# Fitting a nanobody to a cupin surface

How does a binder grip a surface that offers little charge? This site on a cupin from Comamonadaceae mixes leucine and isoleucine with small, often polar residues, spread over strands and loops. A nanobody has to cover the greasy side chains without stranding polar groups away from water.

Target sequence: MTATRIVHHFGAHTYIKETHIDAGTILPKHKHSFDHLSVLVSGSVLLTVDDESRAITGYTTLKIEAGKAHTVSALTDVIWLCIHATEETDPEKVDHVLIKEH

Starting nanobody: EVQLVESGGGLVQAGGSLRLSCVASGIGANVDSMAWYRQPPGNERDWVATIYGDIIDYADSVKGRFTVSRDNAKNTLYLQMNSLEPEDTATYYCWDFIKQIWGQGTLVTVSS

Computed backbone of the complex, before any changes:
Amino acid sequence: MTATRIVHHFGAHTYIKETHIDAGTILPKHKHSFDHLSVLVSGSVLLTVDDESRAITGYTTLKIEAGKAHTVSALTDVIWLCIHATEETDPEKVDHVLIKEH
Amino acid sequence: EVQLVESGGGLVQAGGSLRLSCVASGIGANVDSMAWYRQPPGNERDWVATIYGDIIDYADSVKGRFTVSRDNAKNTLYLQMNSLEPEDTATYYCWDFIKQIWGQGTLVTVSS
Repeated sequence: MTATRIVHHFGAHTYIKETHIDAGTILPKHKHSFDHLSVLVSGSVLLTVDDESRAITGYTTLKIEAGKAHTVSALTDVIWLCIHATEETDPEKVDHVLIKEH
Repeated sequence: EVQLVESGGGLVQAGGSLRLSCVASGIGANVDSMAWYRQPPGNERDWVATIYGDIIDYADSVKGRFTVSRDNAKNTLYLQMNSLEPEDTATYYCWDFIKQIWGQGTLVTVSS
């Protein structure tokens, strides 16, 4: 039950992972090595951080702290951005740098 | 432990209606944050409807025909299915977003 499309943006020591998520999709739980910003561009999600859940509707910016696990469930069709500081520019490698814990 | 049990499935002619129920039981059971999914024969589970607080949404294929609702006093989630079509034939499951558990499913067969 995953229906997502990802667009990768690299520039200025920054990676933006733009994810288009169909309603009813539940993204896997993961942690990042560094703080990052996220943007809910449109739609509604259930965001779970470490075991605390809240629903978010419409354009919203968020900070996800390093080492905290999070899960996103799409309650409607959703556009979500994750914004990371990184020197990595290879789409095939970037998740290895960002998602693993140190 | 919380359990979800669906009921109300059966055989119905095209154009007909059914109401499905999903009862949550056990310590901490509630139906605050729920969805319906369905699995057509030989296919993957597809999302049908969500009810989470004031957020209610439907798959395009069921909009205008299906209505999700709940009765918190009974810990029961409902799916009212109207104007049923043969392509609505599936096993219907309820899902709890918070507890991340599925029900056992109830079969709906829509004949032409």

The structures here are models, so every effect on binding is a prediction and none is a measurement. Residues are numbered sequentially along each chain, without an antibody numbering scheme. Each variant is made from the current lead, initially the starting nanobody, and replaces it only if predicted to bind better.

## The CDR2 and CDR3 loops

The binder's G53, in CDR2, has no lasting target contact. Would G to K at position 53 bind better or worse? Worse, the prediction says. The variant finds no reliable pose, and the contacts do not reveal why.

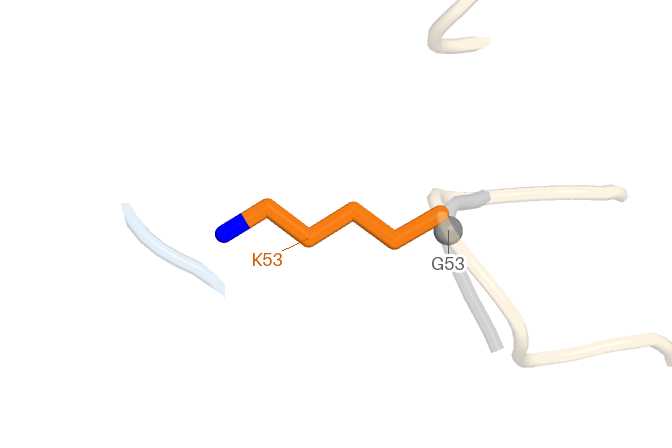
G to K at position 53, overlaid on the earlier pose, with the old side chain gray, the new one orange and no target residue (otherwise blue) near enough to draw. Throughout, dashed lines are the polar contacts of just the one model drawn; the text goes by what most predictions agree on, which may be fewer bonds.

In CDR3, I98 rests against the target's L46. Does I to Y at position 98 make the binder stick better? No, predicted binding weakens. No convincing pose emerges, perhaps because the ring is awkward to fit here.

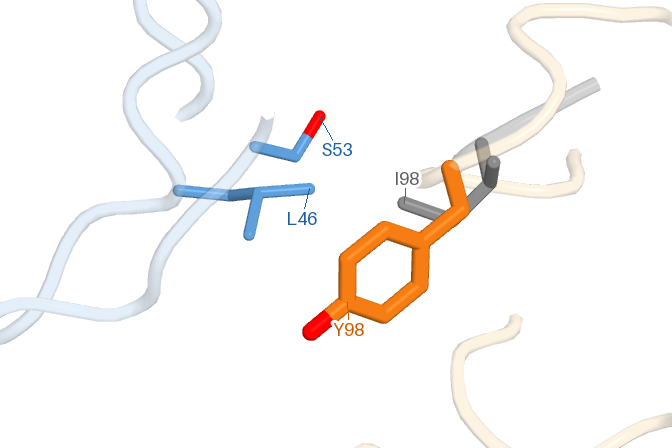
I to Y at position 98, with target L46 and S53.

The binder's Q100 has no regular partner on the target. Is binding preserved, improved or reduced after Q to R at position 100? It is predicted to improve, and the current lead takes on R100. Arginine hydrogen-bonds to the backbone of target L27, while the binder's W102 gains contact with target I26. The longer side chain probably reaches a backbone group that glutamine misses.

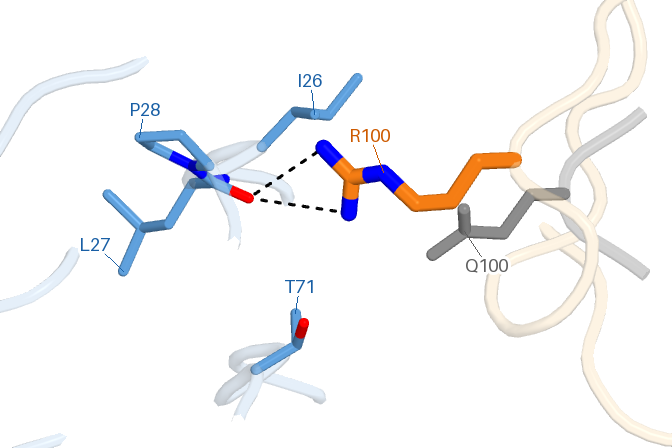
Q to R at position 100, with target I26, L27, P28 and T71.

The binder's W95 lies against target I26. Should W to A at position 95 count as a gain? No, computed binding falls sharply, and no dependable pose remains. The indole probably covers I26 and supports CDR3 in ways a methyl group cannot.

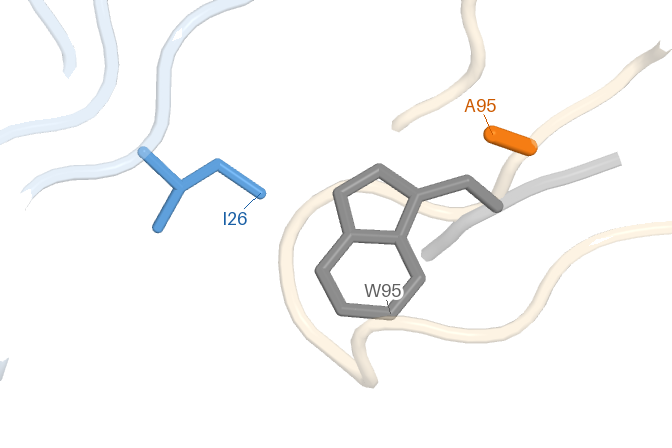
W to A at position 95, with target I26.

Would I to E at position 98, replacing the side chain on target L46, bind better or worse? Neither, as the prediction hardly moves. Glutamate leans on target S53 instead, suggesting that the L46 contact is dispensable at this position.

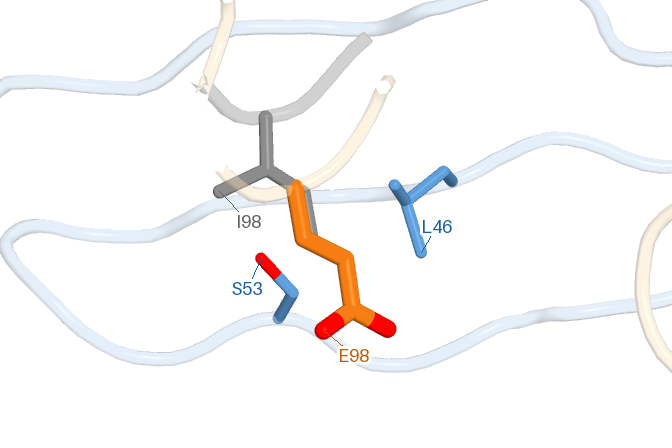
I to E at position 98, with target L46 and S53.

## The two ends of the patch

In CDR2, D57 touches target T76. Does D to N at position 57 tighten binding? Yes, according to the model, and N57 joins the current lead. It keeps T76 and hydrogen-bonds to the backbone of target L75, although binder T50 loses target L75 and binder I55 loses target S44. The amide can donate a hydrogen bond, unlike a carboxylate, and may also ease repulsion from nearby target D77.

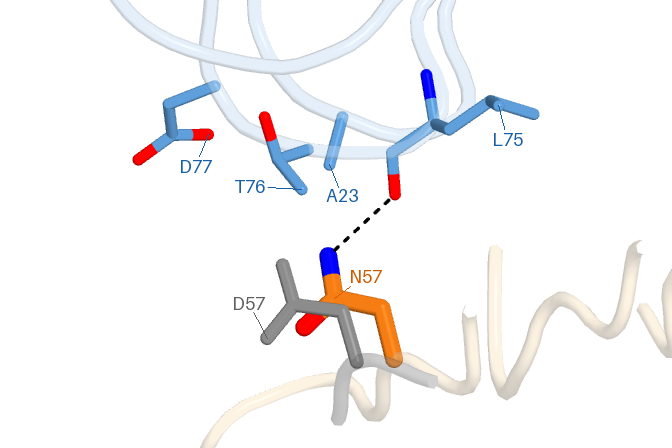
D to N at position 57, with target A23, L75, T76 and D77.

The binder's R100 bonds to the target's L27 backbone. What happens to binding after R to H at position 100? It is predicted to drop steeply, with no trustworthy pose. Histidine may be too short to make that bond, though this alone hardly explains so large a loss.

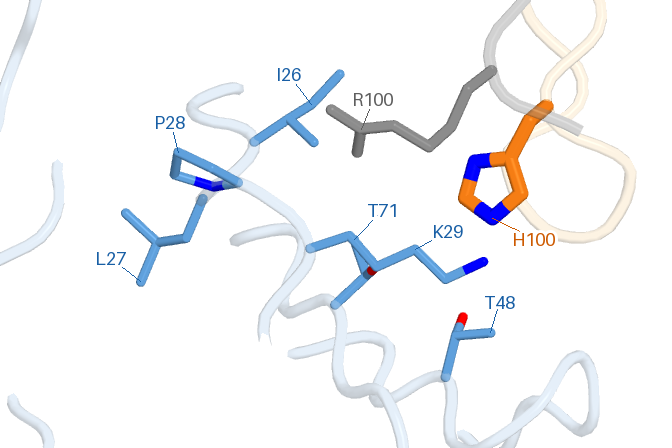
R to H at position 100, with target I26, L27, P28, K29, T48 and T71.

The binder's S33, in CDR1, has no settled contact, while N57 holds target L75 and T76. Is S to W at position 33, together with N to G at position 57, a gain? No, the pair is predicted to lose binding. W33 reaches target L46 and A55, but G57 engages nothing, binder Y52 loses L46 and binder I55 loses L75. Either crowding or the missing hydrogen bond could be responsible.

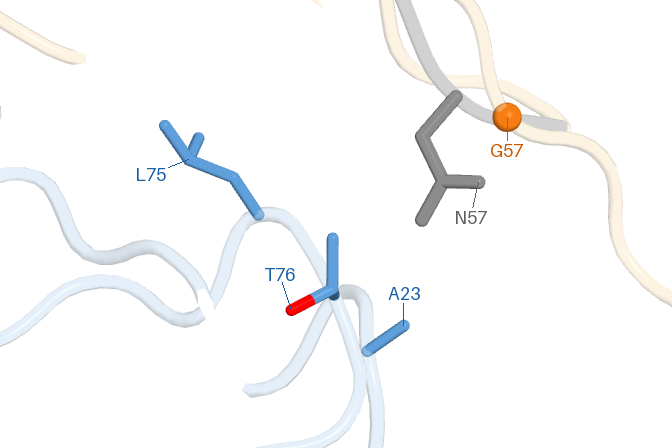
N to G at position 57, with target A23, L75 and T76.

## Beside the target's L75 and L46

The binder's I55 sits against target L75. Would I to T at position 55 bind better or worse? Worse, in the model. Threonine makes no lasting contact, and although binder T50 picks up L75, N57 loses its hydrogen bond, F97 loses L75 and I98 loses target L46. Isoleucine seems to steady its neighbors' contacts as well as its own.

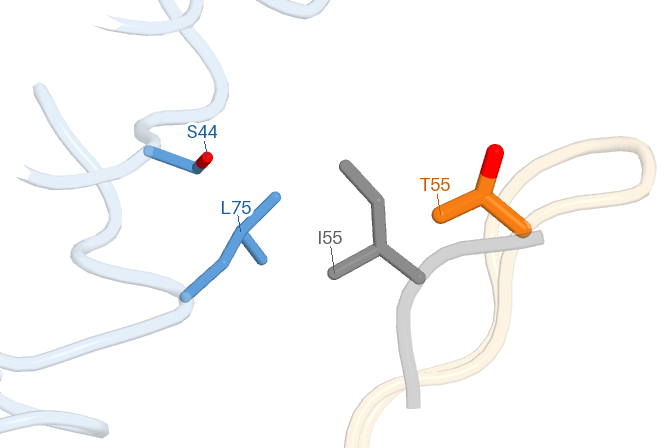
I to T at position 55, with target S44 and L75.

Does I to S at position 55, at that same L75 contact, help the binder stick? No, binding is expected to weaken. Serine fails to engage the target, and the binder's N57, F97 and I98 lose the same contacts. A small polar side chain is probably poor cover for leucine.

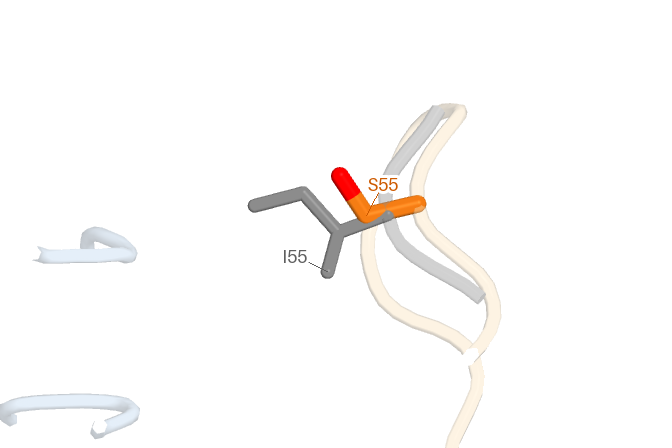
I to S at position 55, with the old binder overlaid on the new pose and no target residue near enough to draw.

How does binding fare after I to L at position 98, which touches target L46? It is predicted to decline. Leucine still meets L46, so the contacts leave this unexplained.

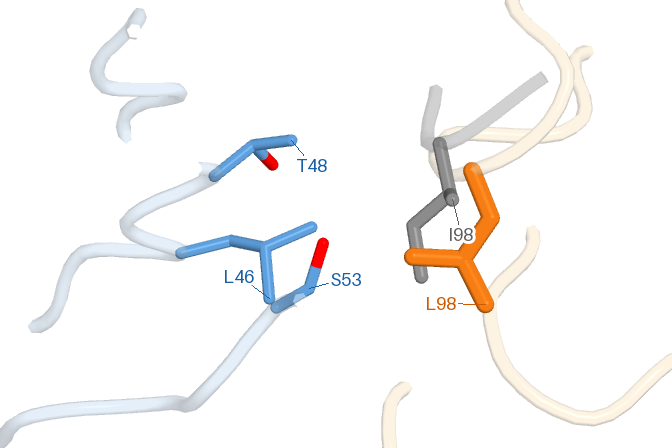
I to L at position 98, with target L46, T48 and S53.

Should I to S at position 98, shrinking that partner of target L46, count as a gain? No, the computed effect is neutral. Serine only grazes target L46 and S53, while binder T50 gains target L75. With glutamate also tolerated, but neither leucine nor tyrosine, fit seems to matter more here than greasiness.

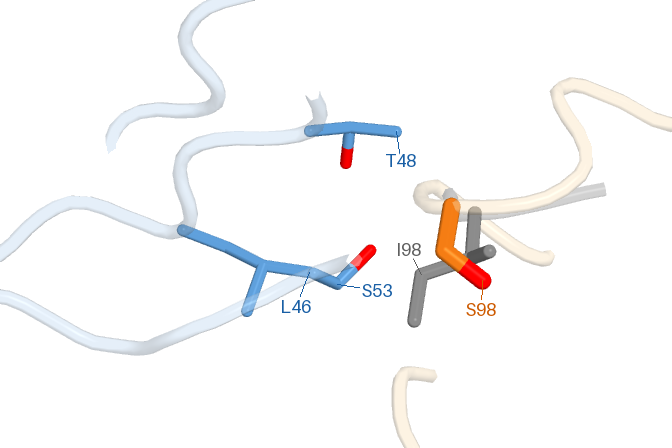
I to S at position 98, with target L46, T48 and S53.

The binder's Y52 touches target L46, A55 and L75, and its F97 touches L46, S73 and L75. Would Y to A at position 52 plus F to W at position 97 bind better or worse? Better, by prediction, and both enter the current lead. A52 keeps only L75, W97 spans target G24, I26, S73 and L75, and binder I55 regains target S44. Trimming one ring may make room for enlarging the other, but neither mutation is tested alone.

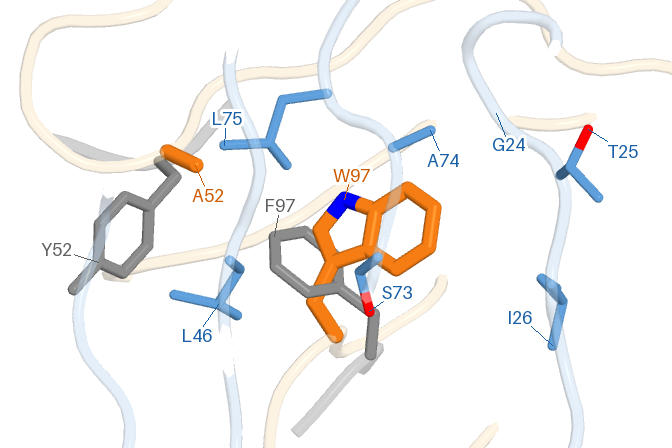
F to W at position 97 and Y to A at position 52, with target G24, T25, I26, L46, S73, A74 and L75.

## Around the rim

The binder's N57 bonds to the target's L75 backbone and touches T76. Does N to T at position 57 strengthen binding? No, predicted binding stays roughly level. Threonine keeps both interactions, though binder E44 loses a hydrogen bond to the target's M1 backbone. A neutral hydroxyl can apparently stand in for the amide.

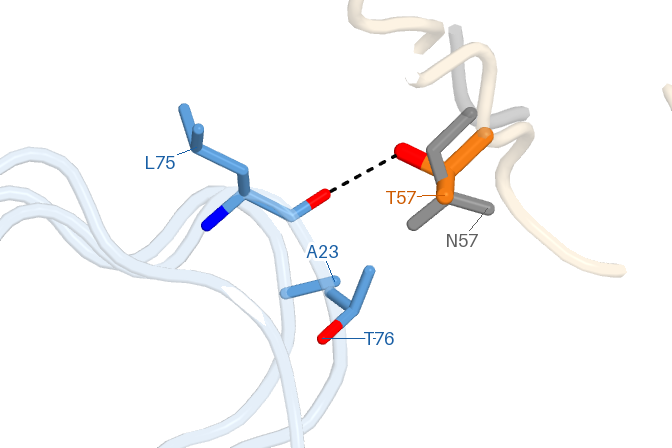
N to T at position 57, with target A23, L75 and T76.

The binder's S33 now brushes target L46. Is binding preserved after S to D at position 33? Yes, in the model. Aspartate settles against L46 while binder I98 loses target S53, and a carboxylate probably gains little from touching leucine.

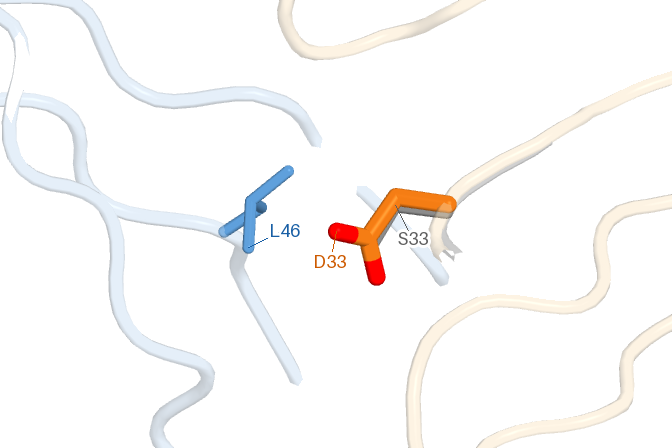
S to D at position 33, with target L46.

The binder's I55 contacts target S44 and L75. Is I to P at position 55 a gain? No, it is a predicted loss. Proline holds neither residue. Binder N57 gains packing against L75, but A52 and W97 lose it, and I98 loses target S53. Like threonine and serine, proline may lack the reach, and it could also bend the loop.

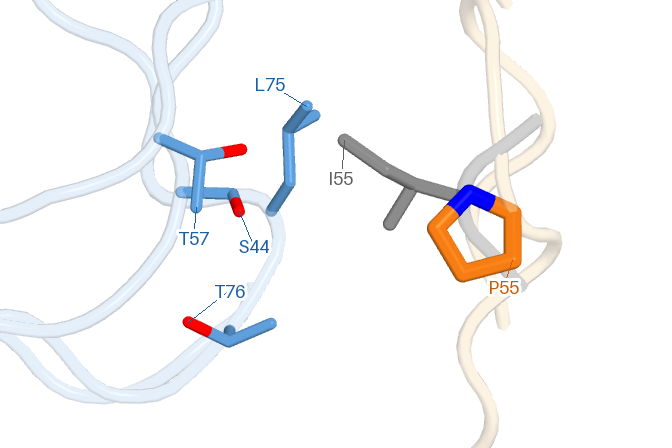
I to P at position 55, with target S44, T57, L75 and T76.

The binder's N57 and R100 bond to the target backbone at L75 and L27, respectively. Would N to W at position 57 with R to K at position 100 bind better or worse? Worse, as modeled. W57 lies against target T76 and D77, and K100 only skims L46, T48 and S73. Binder T50 now bonds to the L75 backbone, but I55 loses L75, and Y37 and W102 lose target I26. Giving up both original hydrogen bonds plausibly hurts, though the mutations' effects cannot be separated.

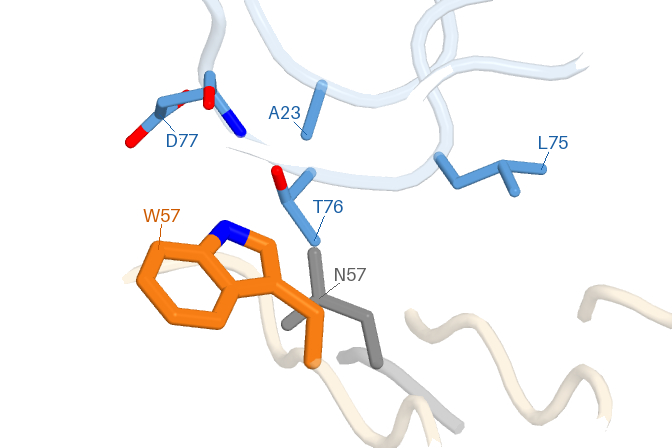
N to W at position 57, with target A23, L75, T76 and D77.

Does R to Y at position 100, changing the partner of the target's L27 backbone, improve the grip? No, computed binding is about unchanged. Tyrosine keeps that hydrogen bond and packs against target I26 and T71, suggesting that reach matters more than positive charge.

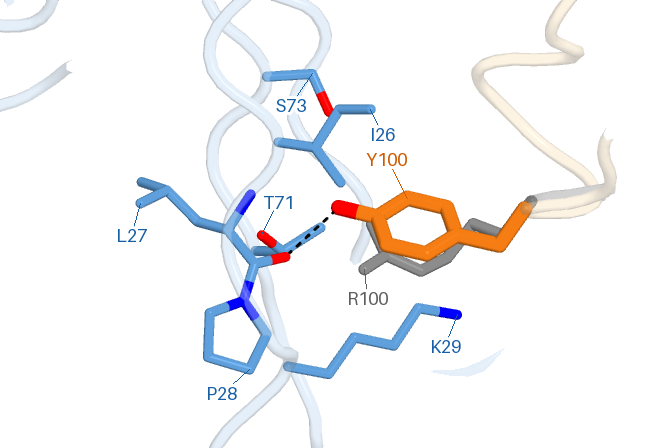
R to Y at position 100, with target I26, L27, P28, K29, T71 and S73.

## The whole interface

The best design overall carries A52, N57, W97 and R100. It is predicted to bind far better than the starting nanobody, with moderate confidence in the modeled interface.

Final nanobody: EVQLVESGGGLVQAGGSLRLSCVASGIGANVDSMAWYRQPPGNERDWVATIAGDIINYADSVKGRFTVSRDNAKNTLYLQMNSLEPEDTATYYCWDWIKRIWGQGTLVTVSS

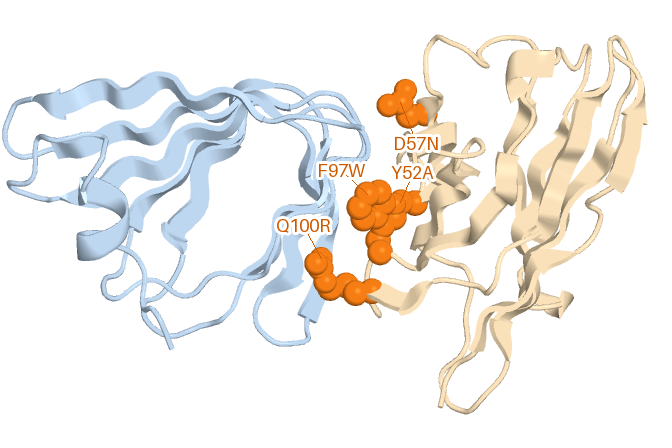
The final complex, with the target pale blue, the binder pale orange and the changed side chains as orange spheres.

What does this target want from a binder? The predictions favor nonpolar cover for its I26 and L75. On the binder, that means keeping W95 and I55, and pairing a large W97 with a small A52. Framework residues Y37, W47 and W102, never varied here, complete the contact around target A23, G24 and I26.

They also favor hydrogen bonds to the target backbone: a compact, neutral donor such as N or T at binder position 57 for L75, and a long one such as R or Y at position 100 for L27. Position 98 accepts I, E or S, and position 33 accepts S or D. The modeled results argue against shortening I55 or W95, and against H at 100, L or Y at 98, and K at 53.